# A nanobody against a DUF7666 domain-containing protein

The nanobody covers a surface of its target, a DUF7666 domain-containing protein, where a helix lies beside a beta strand. The helix presents hydrophobic side chains flanked by polar ones, while the strand offers backbone groups for hydrogen bonding.

Target sequence: MIAYKAFQKNLSCLGFQYKETEWNYTEKAACRKTGFHCAENPLDCLIYYSNPDLAQYCVVEVAGERQEEGDDSKIACTQLRIVRRLTLLELLIEGVAYMLQYPHRRLSKIIQIEKGSPMGGFTVVRGKHPIGKGRKDTILLLIREDIKGNIVNFSVIIIDGKEYVPNVYYDFDGRKAEE

Starting nanobody: EVQLVESGGGVVQPGGSLRLSCAASGFTFSDYSMYWYRQAAGIERELIASIFRSGITFYVKSVKGRFTISRDNSENTMYLQMNSLRAEDTGLYYCAKGPKDKRIILYFGGSGIDYWGQGTLVTVSS

The predicted pose of the binder on its target:
């Protein structure tokens, strides 16, 4: 099973040091208690690991004993292998692909509706006329919906401090938006 | 002056592979995001894969895991490696060039695309 996990930069999490090229094992898996924890929805990695300077995001494969929660896409497992490393931007793009693939699943808690402010290194907004702002180096992911709430387009804006400045709202087309 | 020339289409059996190429000229290739679209008979042209100027890729559900988009900026060429081909992959495959933009933008229906190639035909049949 393919999932997503955020680690500290040295590929550790909660005191466990992960091996990058081989399977990692632990004895028990219970959500929010024991075992390796990852997410089926890539965006759920960002709930607790929102700063890309401190986190390493990865595609992971999970196996062995597993427990899944219904509220978020969290998976606890006894066997985990790191498949590849992701940047924050790559993780966000995987998140759009996930929402397109599973349009009826609950949205990640990091999604803001119509108007958004920075959450760590990102601002992710869905809406008919999405607008967002960020700090320097924030990735703005603006996702446009039709009247039924289906995703029709997205754009990514990086707040570089030049073309796109901190603390200014931008719309889907990269224009300054009044708030 | 902008030209996009697709090649590599042909007839292939189900489960087979093809590699499409898009040779680009008339613009600074590395400055632009590039896109593959396909059009089956009687259906609107639809996005299947994108490779952004940053090198980041995006795939729609129907091709994810089977198709690989890539680019060679030194040769001004984009590629689409198509594996595990199915009958529903039959259609005209178009190379497309987005406008010069620092944003990463996905054009599902093709609105906002600057230039289109002429297309290369892929037929998957036994």

All structures and binding outcomes here are computed, and none has been checked by experiment. Numbering runs sequentially along each chain and follows no antibody scheme. Substitutions are always in the binder, and each mutant is made from and compared with the baseline, the best design so far.

## CDR3 along the target strand

What do F108S and G109R together do to the starting design?

Prediction: The mutant is predicted to bind more tightly and becomes the baseline. Phe108 rests against target Leu100, Val152 and Asn153, whereas Ser108 hydrogen-bonds to the Val152 backbone and, through its own backbone, to Asn153. Binder Ile105 also gains contact with target Ser155. Position 109 has no steady partner before or after. The new hydrogen bonds may help, but neither substitution can be credited alone.

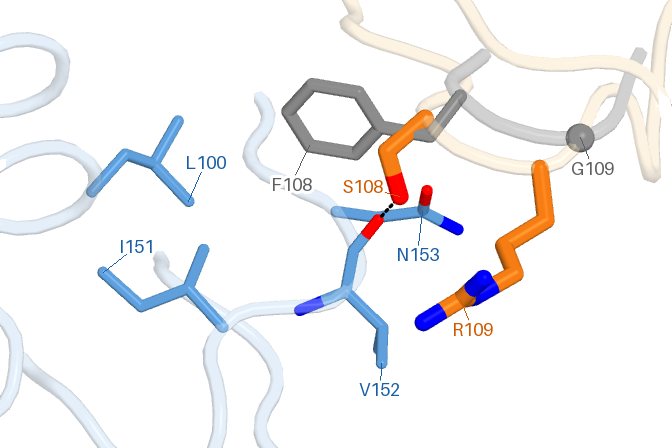
F108S and G109R near target Leu100, Ile151, Val152 and Asn153, with old side chains gray, new ones orange and target residues blue. These views use one predicted model apiece and draw its polar contacts as dashes; the discussion ignores those that don't recur across predictions.

How does the combination K102R, I104D and I105M fare?

Prediction: It scores below the baseline and docks differently. Position 102 trades a salt bridge with target Glu163 for one with Glu94, plus contacts with Tyr4 and Tyr98. Asp104 loses isoleucine's packing against target Leu89, Phe154 and Val156 and its backbone bond to Val156, while residue 105 moves from target Ser155 to Met1. A charge at a hydrophobic site is a plausible cause, though not an isolated one.

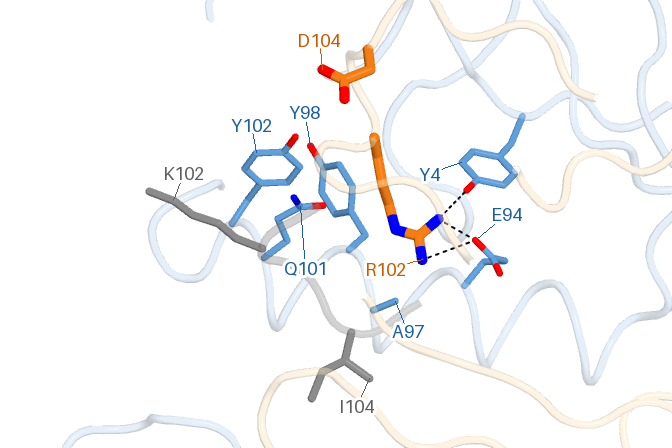
K102R and I104D, with the old binder laid onto the new pose, near target Tyr4, Glu94, Ala97, Tyr98, Gln101 and Tyr102.

## CDR2 between helix and strand

What follows from F58N?

Prediction: Modelled binding is far weaker. Phe58 lies against target Ile93, Val96, Ala97, Leu100 and Phe154, and with asparagine the binder cannot be placed reliably. A small polar amide probably cannot cover this hydrophobic patch.

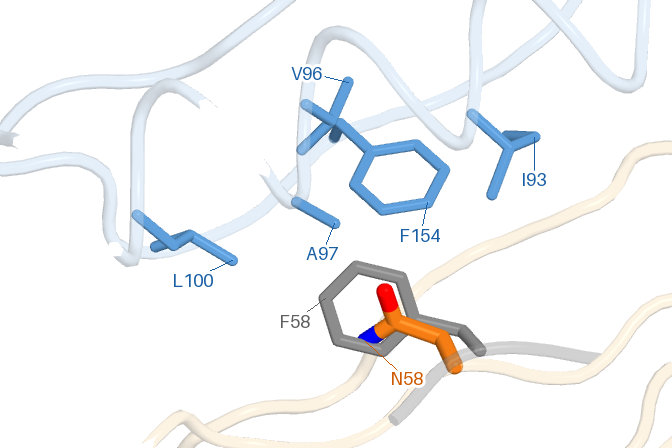
F58N beside target Ile93, Val96, Ala97, Leu100 and Phe154.

What is the effect of F52Y?

Prediction: It is predicted to diminish binding. Phe52 only grazes target Phe154, yet the tyrosine mutant has no well-defined docking position. So light a contact does not explain the loss.

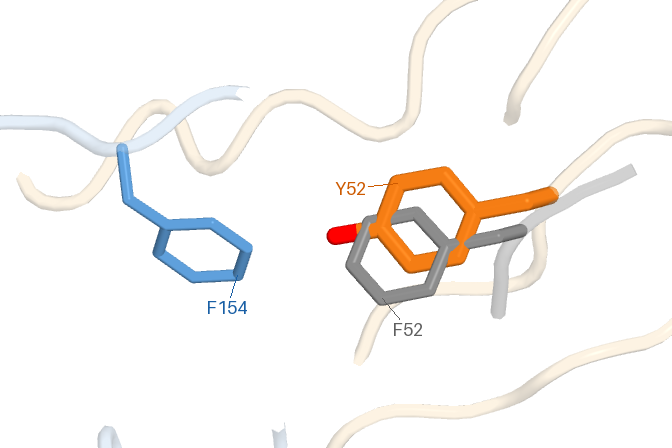
F52Y beside target Phe154.

## The middle of CDR3

How does I105K compare with the baseline?

Prediction: This mutant is expected to bind more weakly. Ile105 sits against target Ser155, while lysine reaches Phe172 and forms a salt bridge with Asp173. Binder Leu106 also gains a backbone hydrogen bond to target Asn153. These gains leave the decline unexplained, though stripping water from a charged group can cost more than a salt bridge returns.

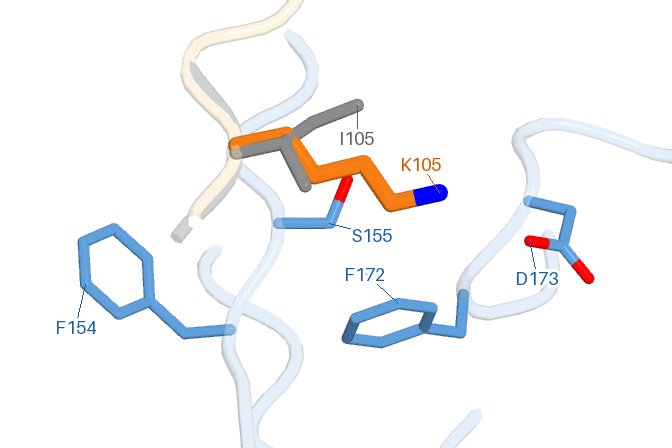
I105K with target Phe154, Ser155, Phe172 and Asp173.

What happens when I104Y, Y107F and S108K come together?

Prediction: The mutant scores about level with the baseline, which stays. Tyr104 loses isoleucine's packing and its bond to target Val156, Lys108 loses serine's hydrogen bonds, and binder Ile105 leaves target Ser155. Position 107 skims the surface either way. The contacts do not show why these losses cost so little.

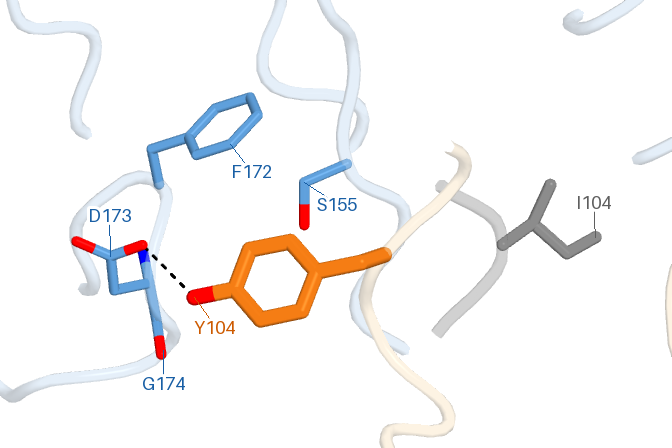
I104Y, with the old binder laid onto the new pose, near target Ser155, Phe172, Asp173 and Gly174.

Where does L106Q leave the design?

Prediction: Computed binding is essentially unchanged, and the substitution is not kept. Glutamine, like leucine, lies against target Phe154 and pairs with its backbone, although binder Ile105 loses contact with target Ser155. Position 106 seems to work mainly through its backbone.

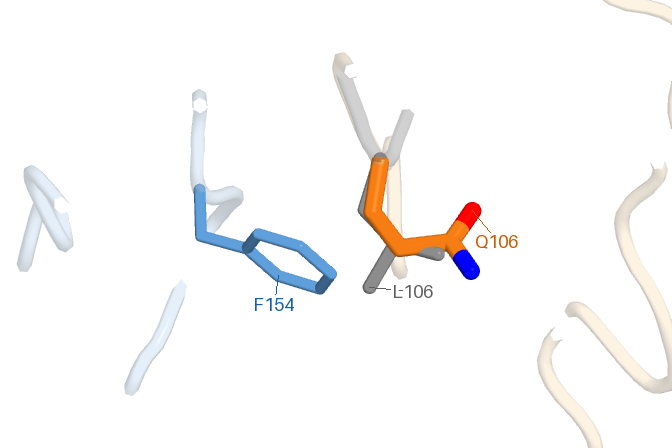
L106Q beside target Phe154.

## Contacts along the helix

What does T57V do in CDR2?

Prediction: It scores about the same and is not retained. Threonine and the similarly shaped valine both merely brush target Ile93. Binder Arg109 gains a salt bridge with target Asp146, perhaps offsetting the contacts that binder Ile56 and Phe58 lose with target Ile93 and Val96, respectively.

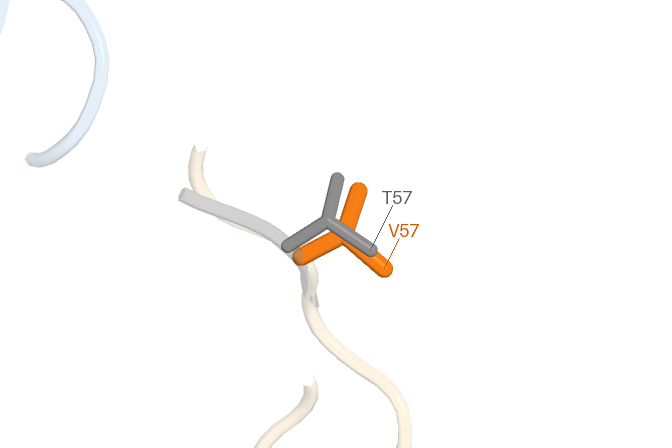
T57V, with no target residue close enough to draw.

How does the design respond to S108L in CDR3?

Prediction: It is predicted to bind far more tightly, and this mutant becomes the baseline. In place of serine's polar contacts, Leu108 nestles against target Leu100 and Val152 and forms a backbone-to-backbone hydrogen bond with Val152. Binder Ile56 loses contact with target Ile93. Leucine appears to combine hydrophobic packing, which phenylalanine offers, with hydrogen bonding to the strand, which serine offers.

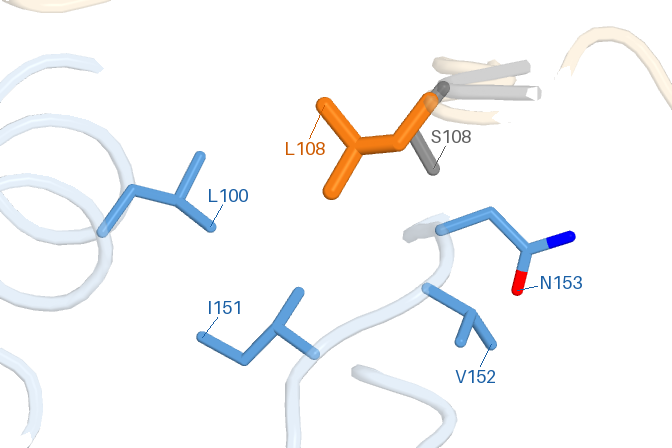
S108L among target Leu100, Ile151, Val152 and Asn153.

What about L108Q at the same position?

Prediction: It scores far below the baseline. Glutamine loses the backbone bond and only skims target Leu100, Ile151, Val152 and Asn153. It is close to leucine in size, so its polarity is the likely problem.

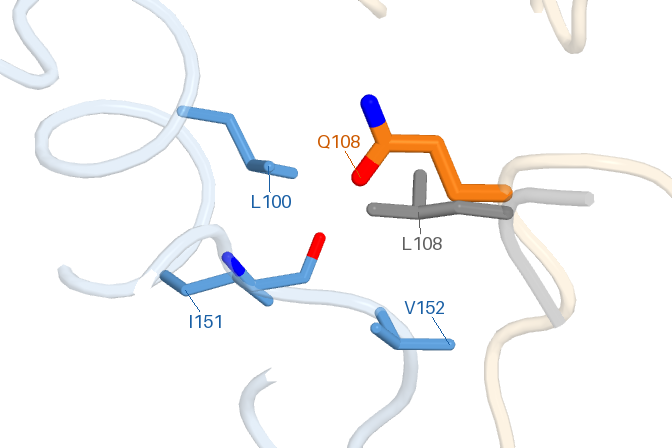
L108Q near target Leu100, Ile151 and Val152.

What comes of pairing F58Y with I105V?

Prediction: The pair diminishes predicted binding. Tyr58 contacts target Ile93 and Ala97 but lacks phenylalanine's hold on Val96, Leu100 and Phe154. Val105 keeps the contact with target Ser155. This points to a hydroxyl ill suited to the hydrophobic patch, although valine may contribute.

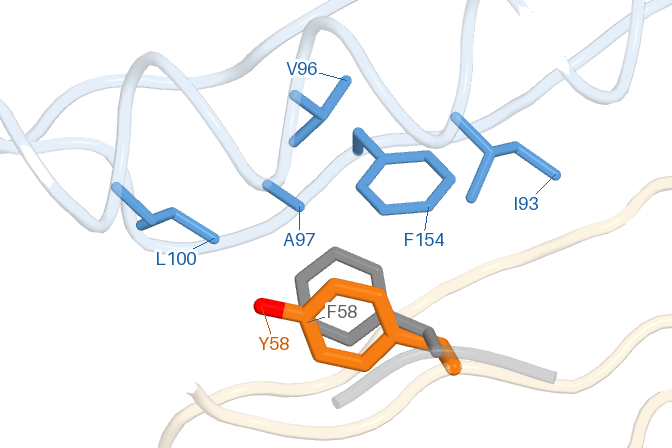
F58Y with target Ile93, Val96, Ala97, Leu100 and Phe154.

## Flanks of CDR3 and CDR2

How does the charge reversal D114K in CDR3 fare?

Prediction: Expected binding holds steady, and Asp114 stays. Neither side chain has a lasting target contact, which probably explains the tolerance. Binder Ile56 regains contact with target Ile93 without evident benefit.

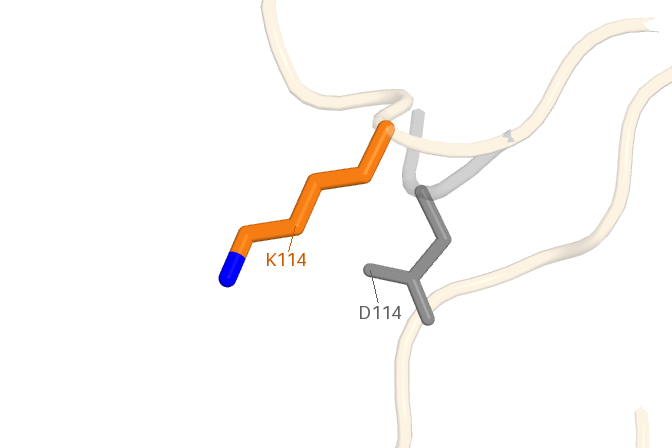
D114K, with no target residue near enough to show.

What does R53S do in CDR2?

Prediction: It scores on a par with the baseline, which is retained. Neither arginine nor serine engages the target steadily, so there seems to be little to lose or gain.

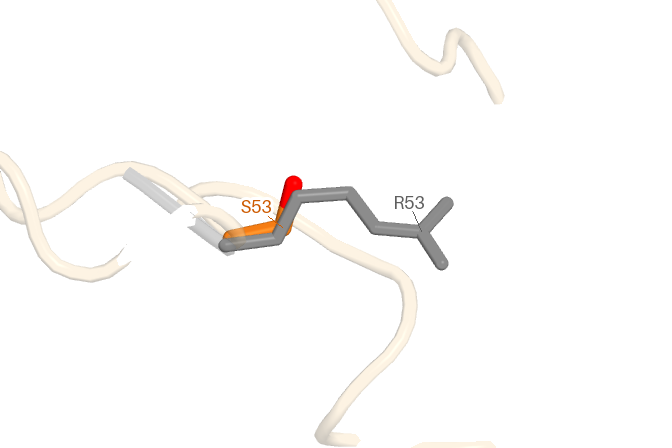
R53S, with no target residue within drawing range.

## The CDR3 strand pairing and its surroundings

What is the joint effect of R53S, L106G and S111D?

Prediction: They are predicted to boost binding, and all three enter the baseline. Gly106 gives up leucine's packing against target Phe154 but keeps the backbone bond. Ser53 still has no steady partner, and position 111, previously without one, now grazes target Asn153. R53S alone is neutral, which suggests a role for the other two or the combination, but the contacts offer no clear cause.

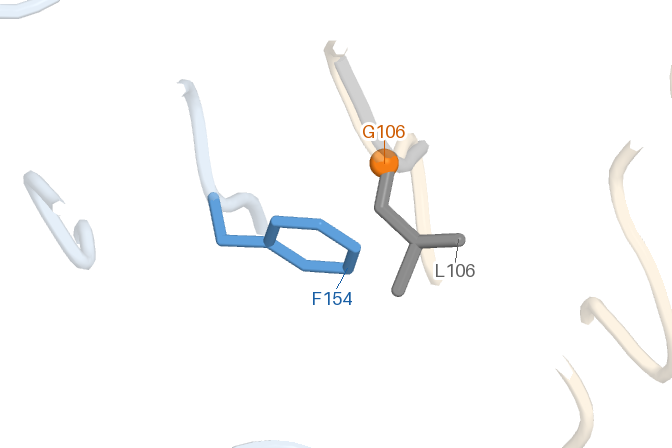
L106G beside target Phe154.

What results from I104L?

Prediction: The mutant is predicted to bind far more weakly. Both isomers contact target Leu89 and Val156 and pair with the Val156 backbone, and binder Arg103 even gains contacts with target Ser155 and Ile157. The contacts do not account for the drop. Beta-branched isoleucine may favor the strand shape, but the neutral mutant containing Tyr104 shows that branching is not always required.

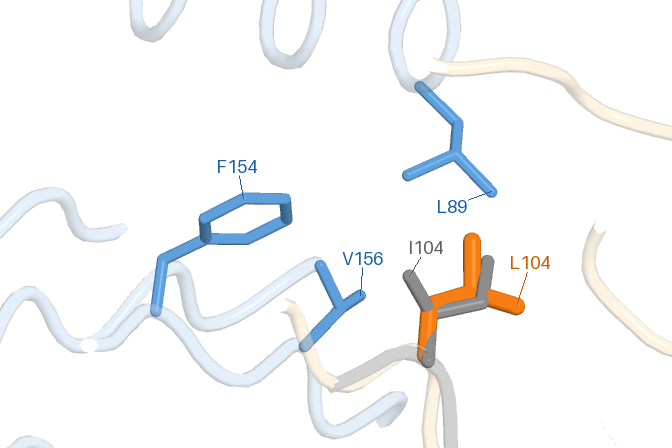
I104L with target Leu89, Phe154 and Val156.

## The whole interface

The best design carries R53S, L106G, F108L, G109R and S111D. It scores far above the start, and its interface is predicted with confidence.

Final nanobody: EVQLVESGGGVVQPGGSLRLSCAASGFTFSDYSMYWYRQAAGIERELIASIFSSGITFYVKSVKGRFTISRDNSENTMYLQMNSLRAEDTGLYYCAKGPKDKRIIGYLRGDGIDYWGQGTLVTVSS

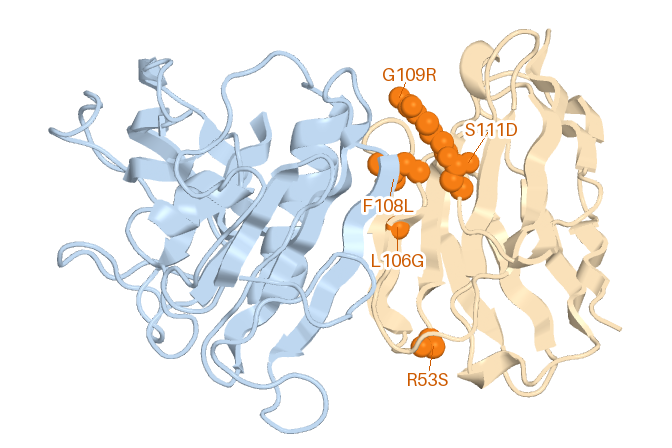
The final complex, with the target pale blue, the binder pale orange and side chains that differ from the start as orange spheres.

The predictions favor hydrophobic anchors combined with backbone pairing. Binder position 58 does best with phenylalanine, spanning the target helix and Phe154. Position 108 does best with leucine, against target Leu100, Ile151 and Val152, and position 104 is safest as isoleucine. The backbones of binder residues 104, 106 and 108 pair with target Val156, Phe154 and Val152, respectively, and position 106 can do this without a side chain.

Around this core, binder Lys64 and Arg109 form salt bridges with target Glu94 and Asp146, and binder Arg103 bonds to the backbone of target Phe172 and Asp173, though their separate contributions are untested. Binder positions 53, 57 and 114 tolerate the substitutions tried.

The predictions argue against polar amides at binder positions 58 and 108, lysine at 105, and the seemingly conservative choices of leucine at 104 and tyrosine at 52. Aspartate at 104 and tyrosine at 58 are also suspect, though each appears only alongside other substitutions.